# Designing a minibinder for a Bacilli FCP1 homology domain

The target is an FCP1 homology domain-containing protein from Bacilli.

Target sequence: MKFLLLDIDDTISPWLYKRNDAIFIDSMGIELGIPNHIADWLRNSSKNDIKIIWCTSRPPVVCSLIERVIGFKTEGRLSFINPKAYEWNKLYAIIKFCNENVDDIVILADNDIKEGTKGINKLPINLKLIDPSDSIRGCLSIEDLSIIDSL

Starting design: MLTRDEAYDLYTAASRERRRELKRRAEREVAARNGKNSFGYGDLKEAFELIIEFLREESRERRRRR

Folding the sequences together gives this model.
Amino acid sequence: MKFLLLDIDDTISPWLYKRNDAIFIDSMGIELGIPNHIADWLRNSSKNDIKIIWCTSRPPVVCSLIERVIGFKTEGRLSFINPKAYEWNKLYAIIKFCNENVDDIVILADNDIKEGTKGINKLPINLKLIDPSDSIRGCLSIEDLSIIDSL
Amino acid sequence: MLTRDEAYDLYTAASRERRRELKRRAEREVAARNGKNSFGYGDLKEAFELIIEFLREESRERRRRR
């Protein structure tokens, strides 16, 4: 099985995005921009035999709205377990998920990977890290999405 | 005077490190205003407006020093 643990901010929806190459979703008085190459990929994600789980601090209503407007389904949201104060709040939950799914490929796409995994000596063997590489838009690039497809 | 559109352009043109710095500063300020219990929940608009204001203030500071 292949899982994608998916972040929102600066991963699929860059902050302060105004370019004309995105779907814009109105969420509680805020317009969230999701660039078209990401929206298209998500819409077709079921064809790639990948299960998507939200790995975000955004509330469930925002996650559900994105799913509904773009037209794709996820398996839900990863619950963040009581993290230590000096650790990335997602880190323990990500490692726990990988250890519970040792025969699966687990892909983490998250803008905070470099900072959040700093100083970690050993991550689960089945965990693959994708640091969003579209520096112009501030999100996942087409190349990042291609890597996710090929893993 | 720096317009909103010009501030958006400055943010977009900034390095990834600079954008992250602005983001972290805005997150800290929003948290301070709303208490820790409101981290990330419904705060995005306020954080965006703070980034715009940070950039506008920096622009005013630079003009005064020239």

Every structure and binding outcome described here is a computational prediction, and none is a measurement.

## The acidic patch and the Trp15 loop

What happens with Arg20→Tyr in the binder's second helix?

Arg20 forms a salt bridge with the target's Asp112 and a hydrogen bond to the backbone of Asn111. The edit is computed to be unfavorable, so the starting design remains the baseline, the best so far. Tyrosine hydrogen-bonds to Asp112 and rests against the target's Glu115, but a neutral ring probably suits these acidic residues less well than a positive charge.

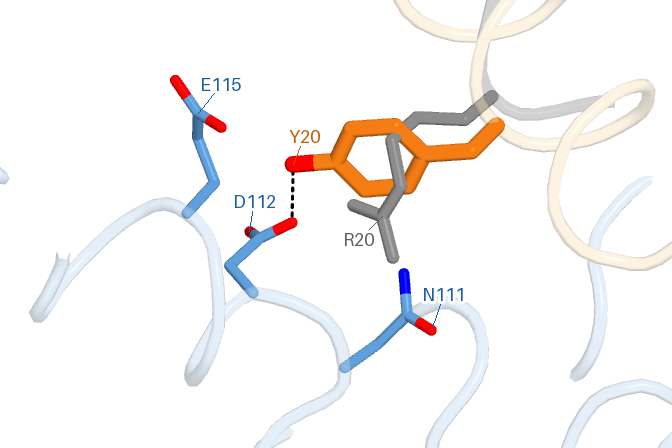
Arg20→Tyr near Asn111, Asp112 and Glu115, with the old side chain gray, the new one orange and the target's residues blue. Dashes in these pictures mark polar contacts in a single prediction; some don't hold up in repeat predictions, and the text doesn't count them.

How does the binder respond to Gly40→Glu/Phe48→Lys/Glu61→Arg?

Phe48, in helix 3, packs against the target's Trp15 and Leu16, while the other two make no lasting contact. This design is less likely to bind, by the model, and is set aside. Lys48 keeps both partners and hydrogen-bonds to the Trp15 backbone, but the binder shifts. It gains contacts elsewhere while its Arg16, Arg19 and Arg24 each lose a polar link. A charge on a greasy surface is a plausible cause, though the edits are not separated.

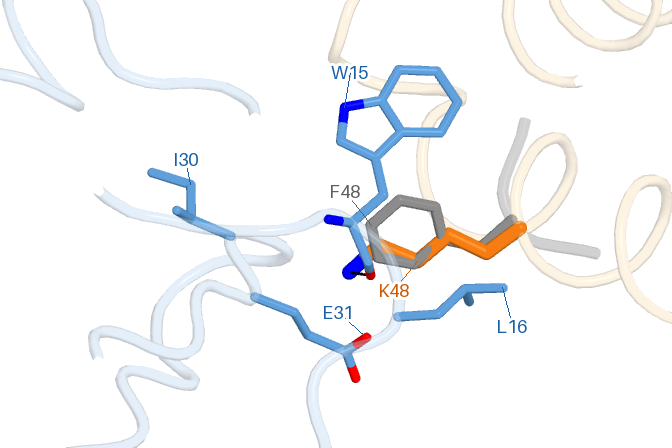
Phe48→Lys with the target's Trp15, Leu16, Ile30 and Glu31.

What does Thr12→Gln do in helix 1?

Thr12 only grazes the target's Arg19 and Ile136. Computed binding goes up, and this design becomes the baseline. Gln12 hydrogen-bonds to the backbone of the target's Leu16 and lies against Tyr17. The binder's Asp5 also gains a salt bridge with Lys18, and its Tyr11 now touches Trp15. The longer side chain seems to reach a backbone group that threonine cannot, perhaps seating the helix more closely.

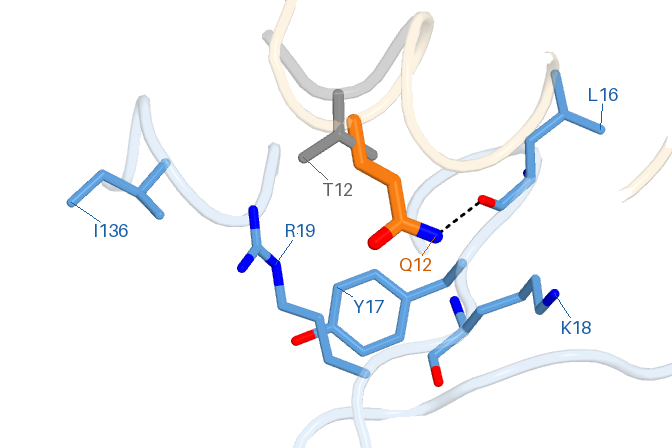
Thr12→Gln with the target's Leu16, Tyr17, Lys18, Arg19 and Ile136.

What comes of Tyr8→Phe/Glu27→Gln/Ile51→Met?

These binder residues sit on one helix each. Tyr8 touches the target's Leu16 and Lys18, Glu27 touches Trp15, and Ile51 touches Trp15 and Leu16. The combination is predicted to be very harmful and is dropped. No reliable bound arrangement emerges, so there are no new contacts to inspect. Each edit looks mild, but together they remove a hydroxyl, a charge and a branched shape around a single target loop.

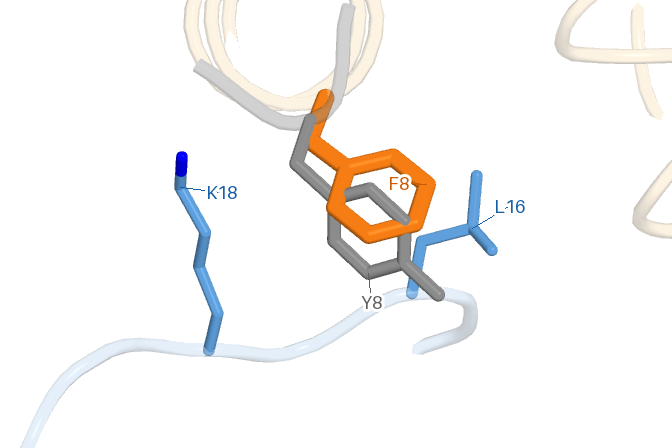
Tyr8→Phe beside the target's Leu16 and Lys18.

Where does Arg19→Lys/Glu27→Arg/Leu44→Tyr lead?

The binder's Arg19 hydrogen-bonds to the backbone of the target's Ser135. Glu27 lies on Trp15, and Leu44, in helix 3, on Trp15 and Ile30. Computed binding goes down sharply, and the baseline stands. Lys19 only brushes Ser135, Arg27 still meets Trp15, and Tyr44 trades Ile30 for Arg58. The binder's Arg20 and Arg24 lose salt bridges, and Arg16 loses a hydrogen bond. Shorter reach, reversed charge or added bulk could each contribute.

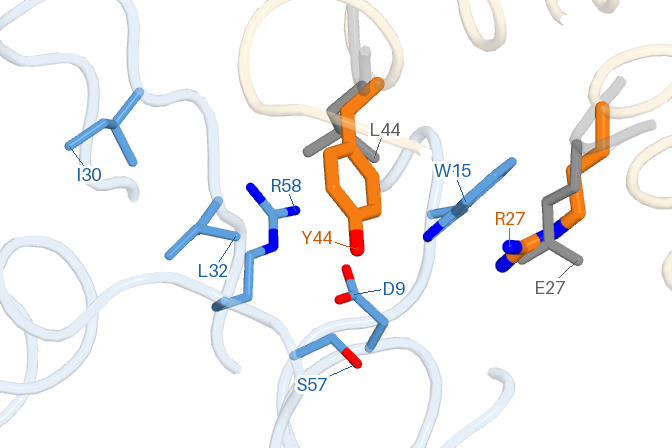
Leu44→Tyr/Glu27→Arg with target residues including Trp15, Ile30, Leu32 and Arg58.

## The edges of the interface and the binder's tail

What is the effect of Glu6→Gln/Phe39→Tyr/Tyr41→Ser?

The binder's Glu6 has no steady partner. Phe39, in the loop before helix 3, touches the target's Trp15, and Tyr41, early in that helix, lies against Met28 and Pro59. The set is computed to be favorable, and all three edits enter the baseline. Gln6 stays free, Tyr39 just reaches Ser57, and Ser41 hydrogen-bonds to the target's Ser27 while still touching Met28. A small polar residue may fit this edge better than a ring, but no edit can be credited alone.

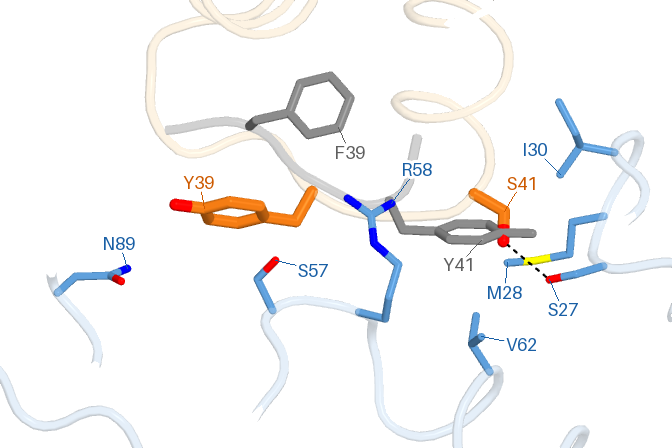
Tyr41→Ser/Phe39→Tyr with target residues including Ser27, Met28, Ser57 and Arg58.

How does Tyr8→Lys/Glu53→Gln/Arg62→Gly fare?

Tyr8 rests on the target's Leu16 and Lys18, whereas Glu53 and Arg62 in helix 3 have no regular contact with the target. The edits are predicted to be harmful and are not kept. Lys8 touches the same residues as tyrosine, and the binder's Ser41 loses its bond to Ser27. Placing a positive charge beside the target's Lys18 may be the trouble, although the other edits cloud that reading.

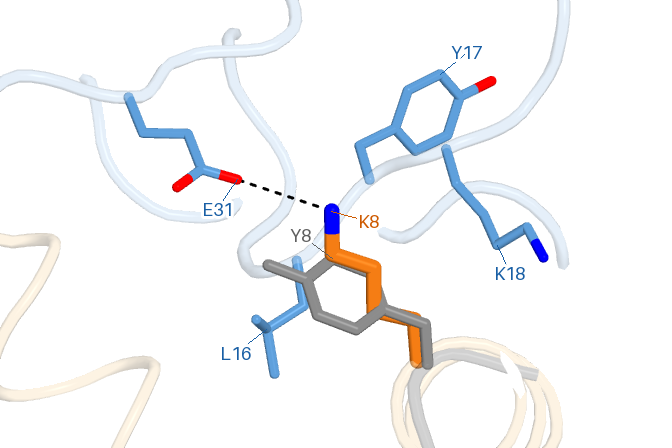
Tyr8→Lys with the target's Leu16, Tyr17, Lys18 and Glu31.

And what about Tyr8→Lys by itself?

Only the ring lying on the target's Leu16 and Lys18 is replaced. By the model, this design is far less likely to bind than the baseline, which stays. Lysine again touches both residues, and the Ser41 hydrogen bond again disappears. A flexible, charged chain probably covers this surface less well than a flat ring. The contacts do not explain why the loss is milder with the two extra edits.

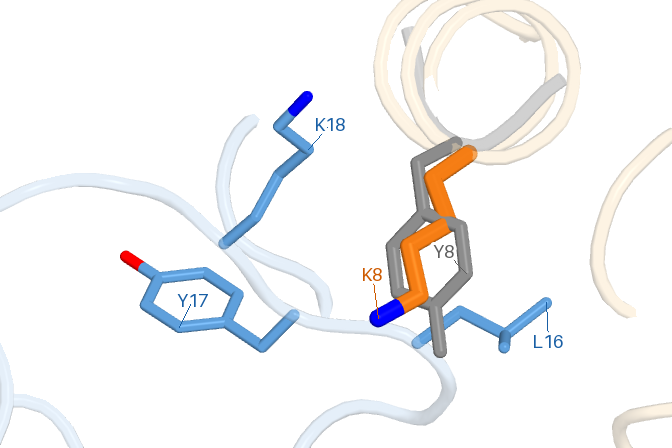
Tyr8→Lys alone, beside the target's Leu16, Tyr17 and Lys18.

What does Arg66→Gln do at the end of the binder?

Arg66 has no settled contact with the target. The edit is predicted to be harmless but brings no clear gain, so the baseline keeps arginine. Gln66 finds no partner either. The binder's Ser41 loses its bond to the target's Ser27 here too, which suggests that this bond comes and goes easily and explains little on its own.

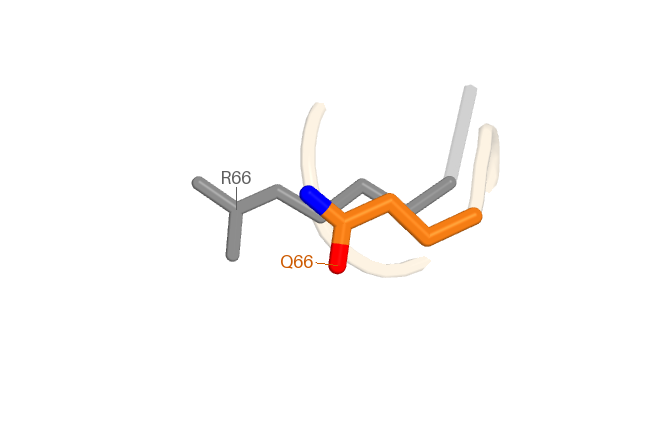
Arg66→Gln, with no target residue close enough to be drawn.

What follows from Tyr8→Lys/Tyr39→Phe/Leu44→Ile?

In the baseline, Tyr8 covers the target's Leu16 and Lys18, Tyr39 skims Ser57, and Leu44 leans on Trp15. The trio is computed to be strongly unfavorable and is discarded. The model cannot place this binder with confidence. Since Tyr8→Lys alone causes a large predicted loss, the result says little about positions 39 and 44.

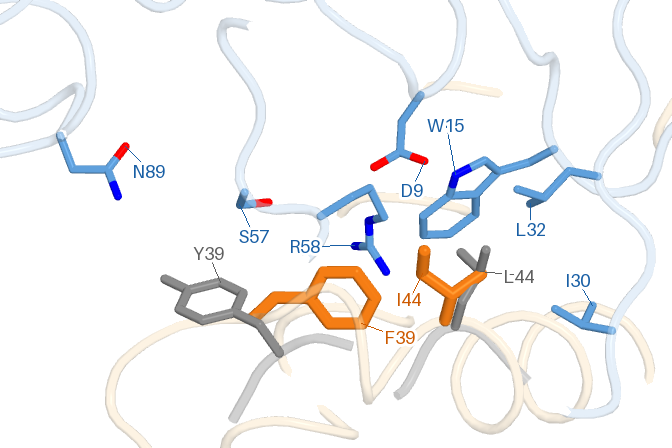
Leu44→Ile/Tyr39→Phe, laid onto the baseline's pose, with target residues including Trp15, Ile30, Ser57 and Arg58.

## Around the target's Trp15

What happens when Glu27→Lys reverses a charge in helix 2?

Glu27 lies against the target's Trp15. Computed binding goes down steeply, so glutamate stays. Lys27 still touches Trp15, but the binder's Arg16 loses its links to Asn111 and Asp131, and the binder's Asp9 loses its salt bridge with Lys18. New backbone hydrogen bonds involving Gln12 and Arg16 do not make up for it. Glu27 sits about a turn from the binder's Lys23 and Arg24 and may steady them through its negative charge, a role that glutamine or arginine would not fill either.

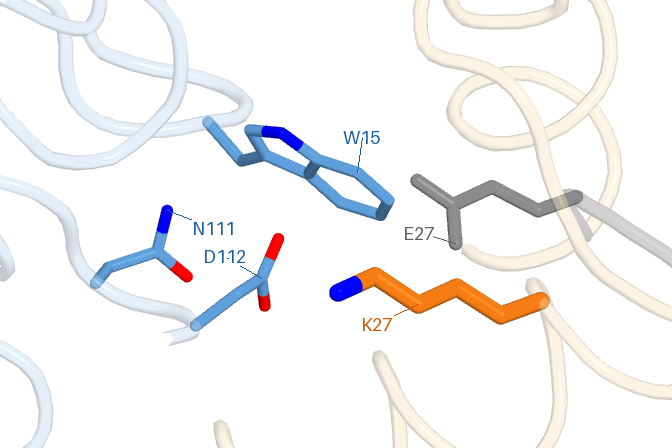
Glu27→Lys with the target's Trp15, Asn111 and Asp112.

How does Lys23→Met play out one turn away?

The binder's Lys23 packs on the target's Trp15 and forms a salt bridge with Asp10. The edit is predicted to be severely harmful and is not carried forward. No dependable complex is found. Methionine could mimic the greasy stem of lysine but lacks its charged tip, so the pairing with Asp10 is probably an important anchor.

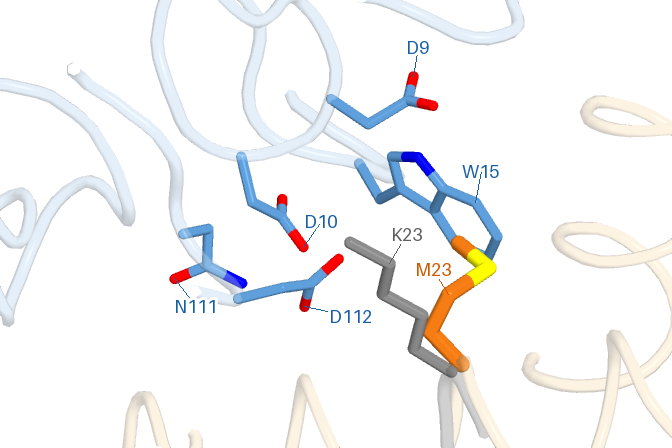
Lys23→Met, laid onto the baseline's pose, with target residues including Asp9, Asp10 and Trp15.

What difference does Phe48→Met make?

The binder's Phe48 now touches the target's Trp15, Leu16 and Ile30. With methionine the design is much less likely to bind, by the model, and the baseline holds. Met48 reaches the same residues, and only the changeable Ser41 bond is lost, so the contacts do not account for the drop. A broad, rigid ring may fill this site better than a flexible chain, which would also fit the earlier design with lysine here.

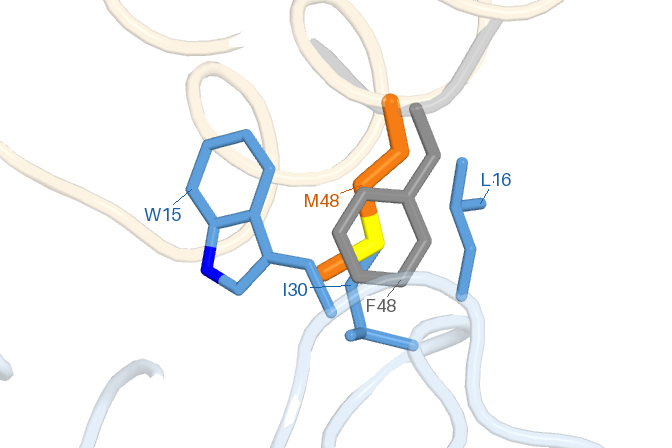
Phe48→Met with the target's Trp15, Leu16 and Ile30.

## Along the target's Leu16 and Lys18

What does Asp5→Tyr bring near the start of helix 1?

The binder's Asp5 forms a salt bridge with the target's Lys18. The swap is computed to be highly unfavorable, and aspartate is retained. The prediction yields no trustworthy placement of the binder. Losing the charge pair may loosen this end of the helix, and the bulky ring may add to the problem.

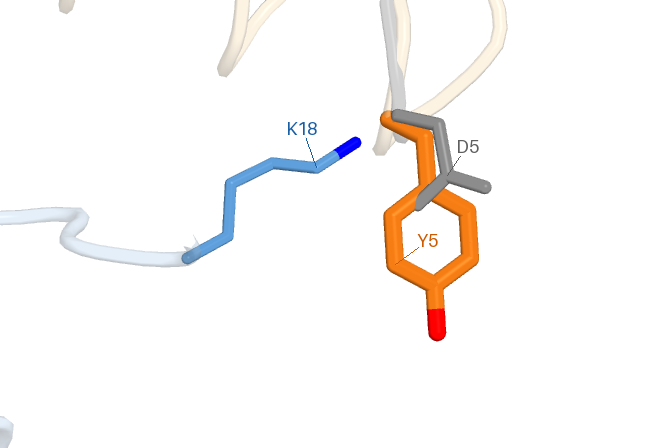
Asp5→Tyr, laid onto the baseline's pose, beside the target's Lys18.

How does the interface take Tyr8→Ser?

The binder's Tyr8 spans the target's Leu16 and Lys18. Computed binding goes down by a wide margin, leaving the baseline unchanged. Ser8 hydrogen-bonds to the Leu16 backbone and touches Lys18, but no longer packs on Leu16. The binder's Gln12 gains a bond to the Trp15 backbone, while Arg24 loses Glu115 and Ser41 loses Ser27 and Met28. As with lysine, the missing ring is the likely cause, and extra hydrogen bonds do not appear to replace it.

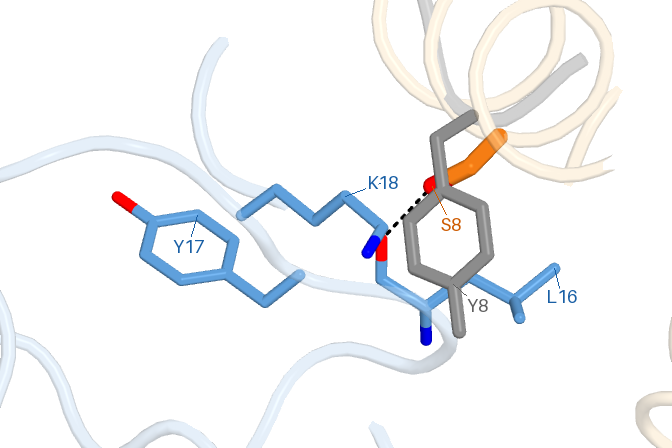
Tyr8→Ser with the target's Leu16, Tyr17 and Lys18.

What results from Asp5→Ser/Glu27→Ala/Ile51→Thr?

The binder's Asp5 pairs with the target's Lys18, Glu27 touches Trp15, and Ile51 packs on Trp15 and Leu16. These edits are predicted to be very harmful and are left out. The model settles on no convincing bound position. Two negative charges and some greasy surface vanish at once, so the blame cannot be assigned to one edit.

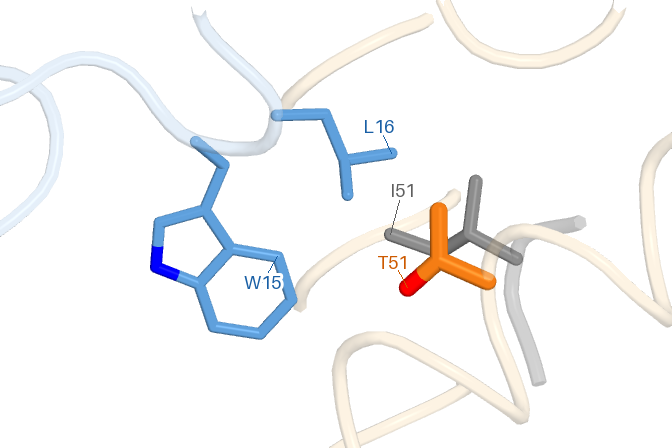
Ile51→Thr beside the target's Trp15 and Leu16.

## The whole interface

The best design carries Glu6→Gln/Thr12→Gln/Phe39→Tyr/Tyr41→Ser. By the model, it is far more likely to bind than the starting design, and its interface is predicted with confidence.

Final design: MLTRDQAYDLYQAASRERRRELKRRAEREVAARNGKNSYGSGDLKEAFELIIEFLREESRERRRRR

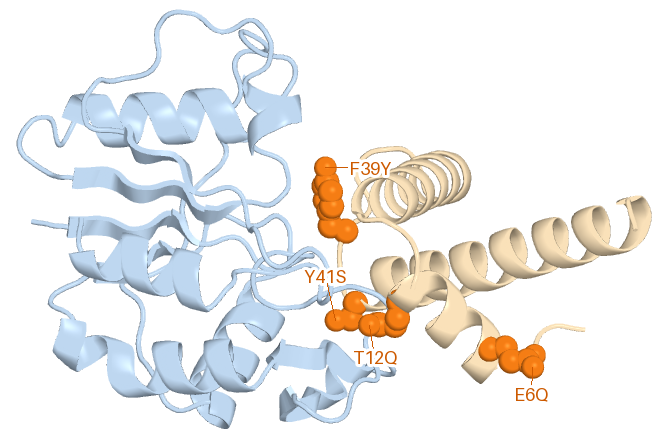
The final complex, with the target pale blue, the binder pale orange and the side chains that differ from the start as orange spheres.

The predictions favor a binder that wraps the target's Trp15 and Leu16 in aromatic and greasy side chains. The binder's Tyr8 and Phe48 have the clearest support, since single edits removing either ring cause large predicted losses. Tyr11, Leu44, Ala47 and Ile51 complete the packing, though none is tested alone. Glutamine is favored at position 12, where it reaches the Leu16 backbone. Ser41 and Tyr39 are supported only as a group with Gln6.

Around this core, the predictions favor complementary charges. The binder's Lys23 meets the target's Asp10, while Arg16, Arg20 and Arg24 serve the patch formed by Asn111, Asp112, Glu115 and Asp131. The binder's Asp5 and Asp9 pair with the target's Lys18, and position 27 appears to need its negative charge despite forming no salt bridge with the target.

The predictions argue against replacing the rings at positions 8 and 48 with flexible or small side chains, removing the charge at 5, 20 or 23, and making position 27 positive. Keeping the same contact partners is not enough, because shape and charge appear to matter as much as touching the right residues.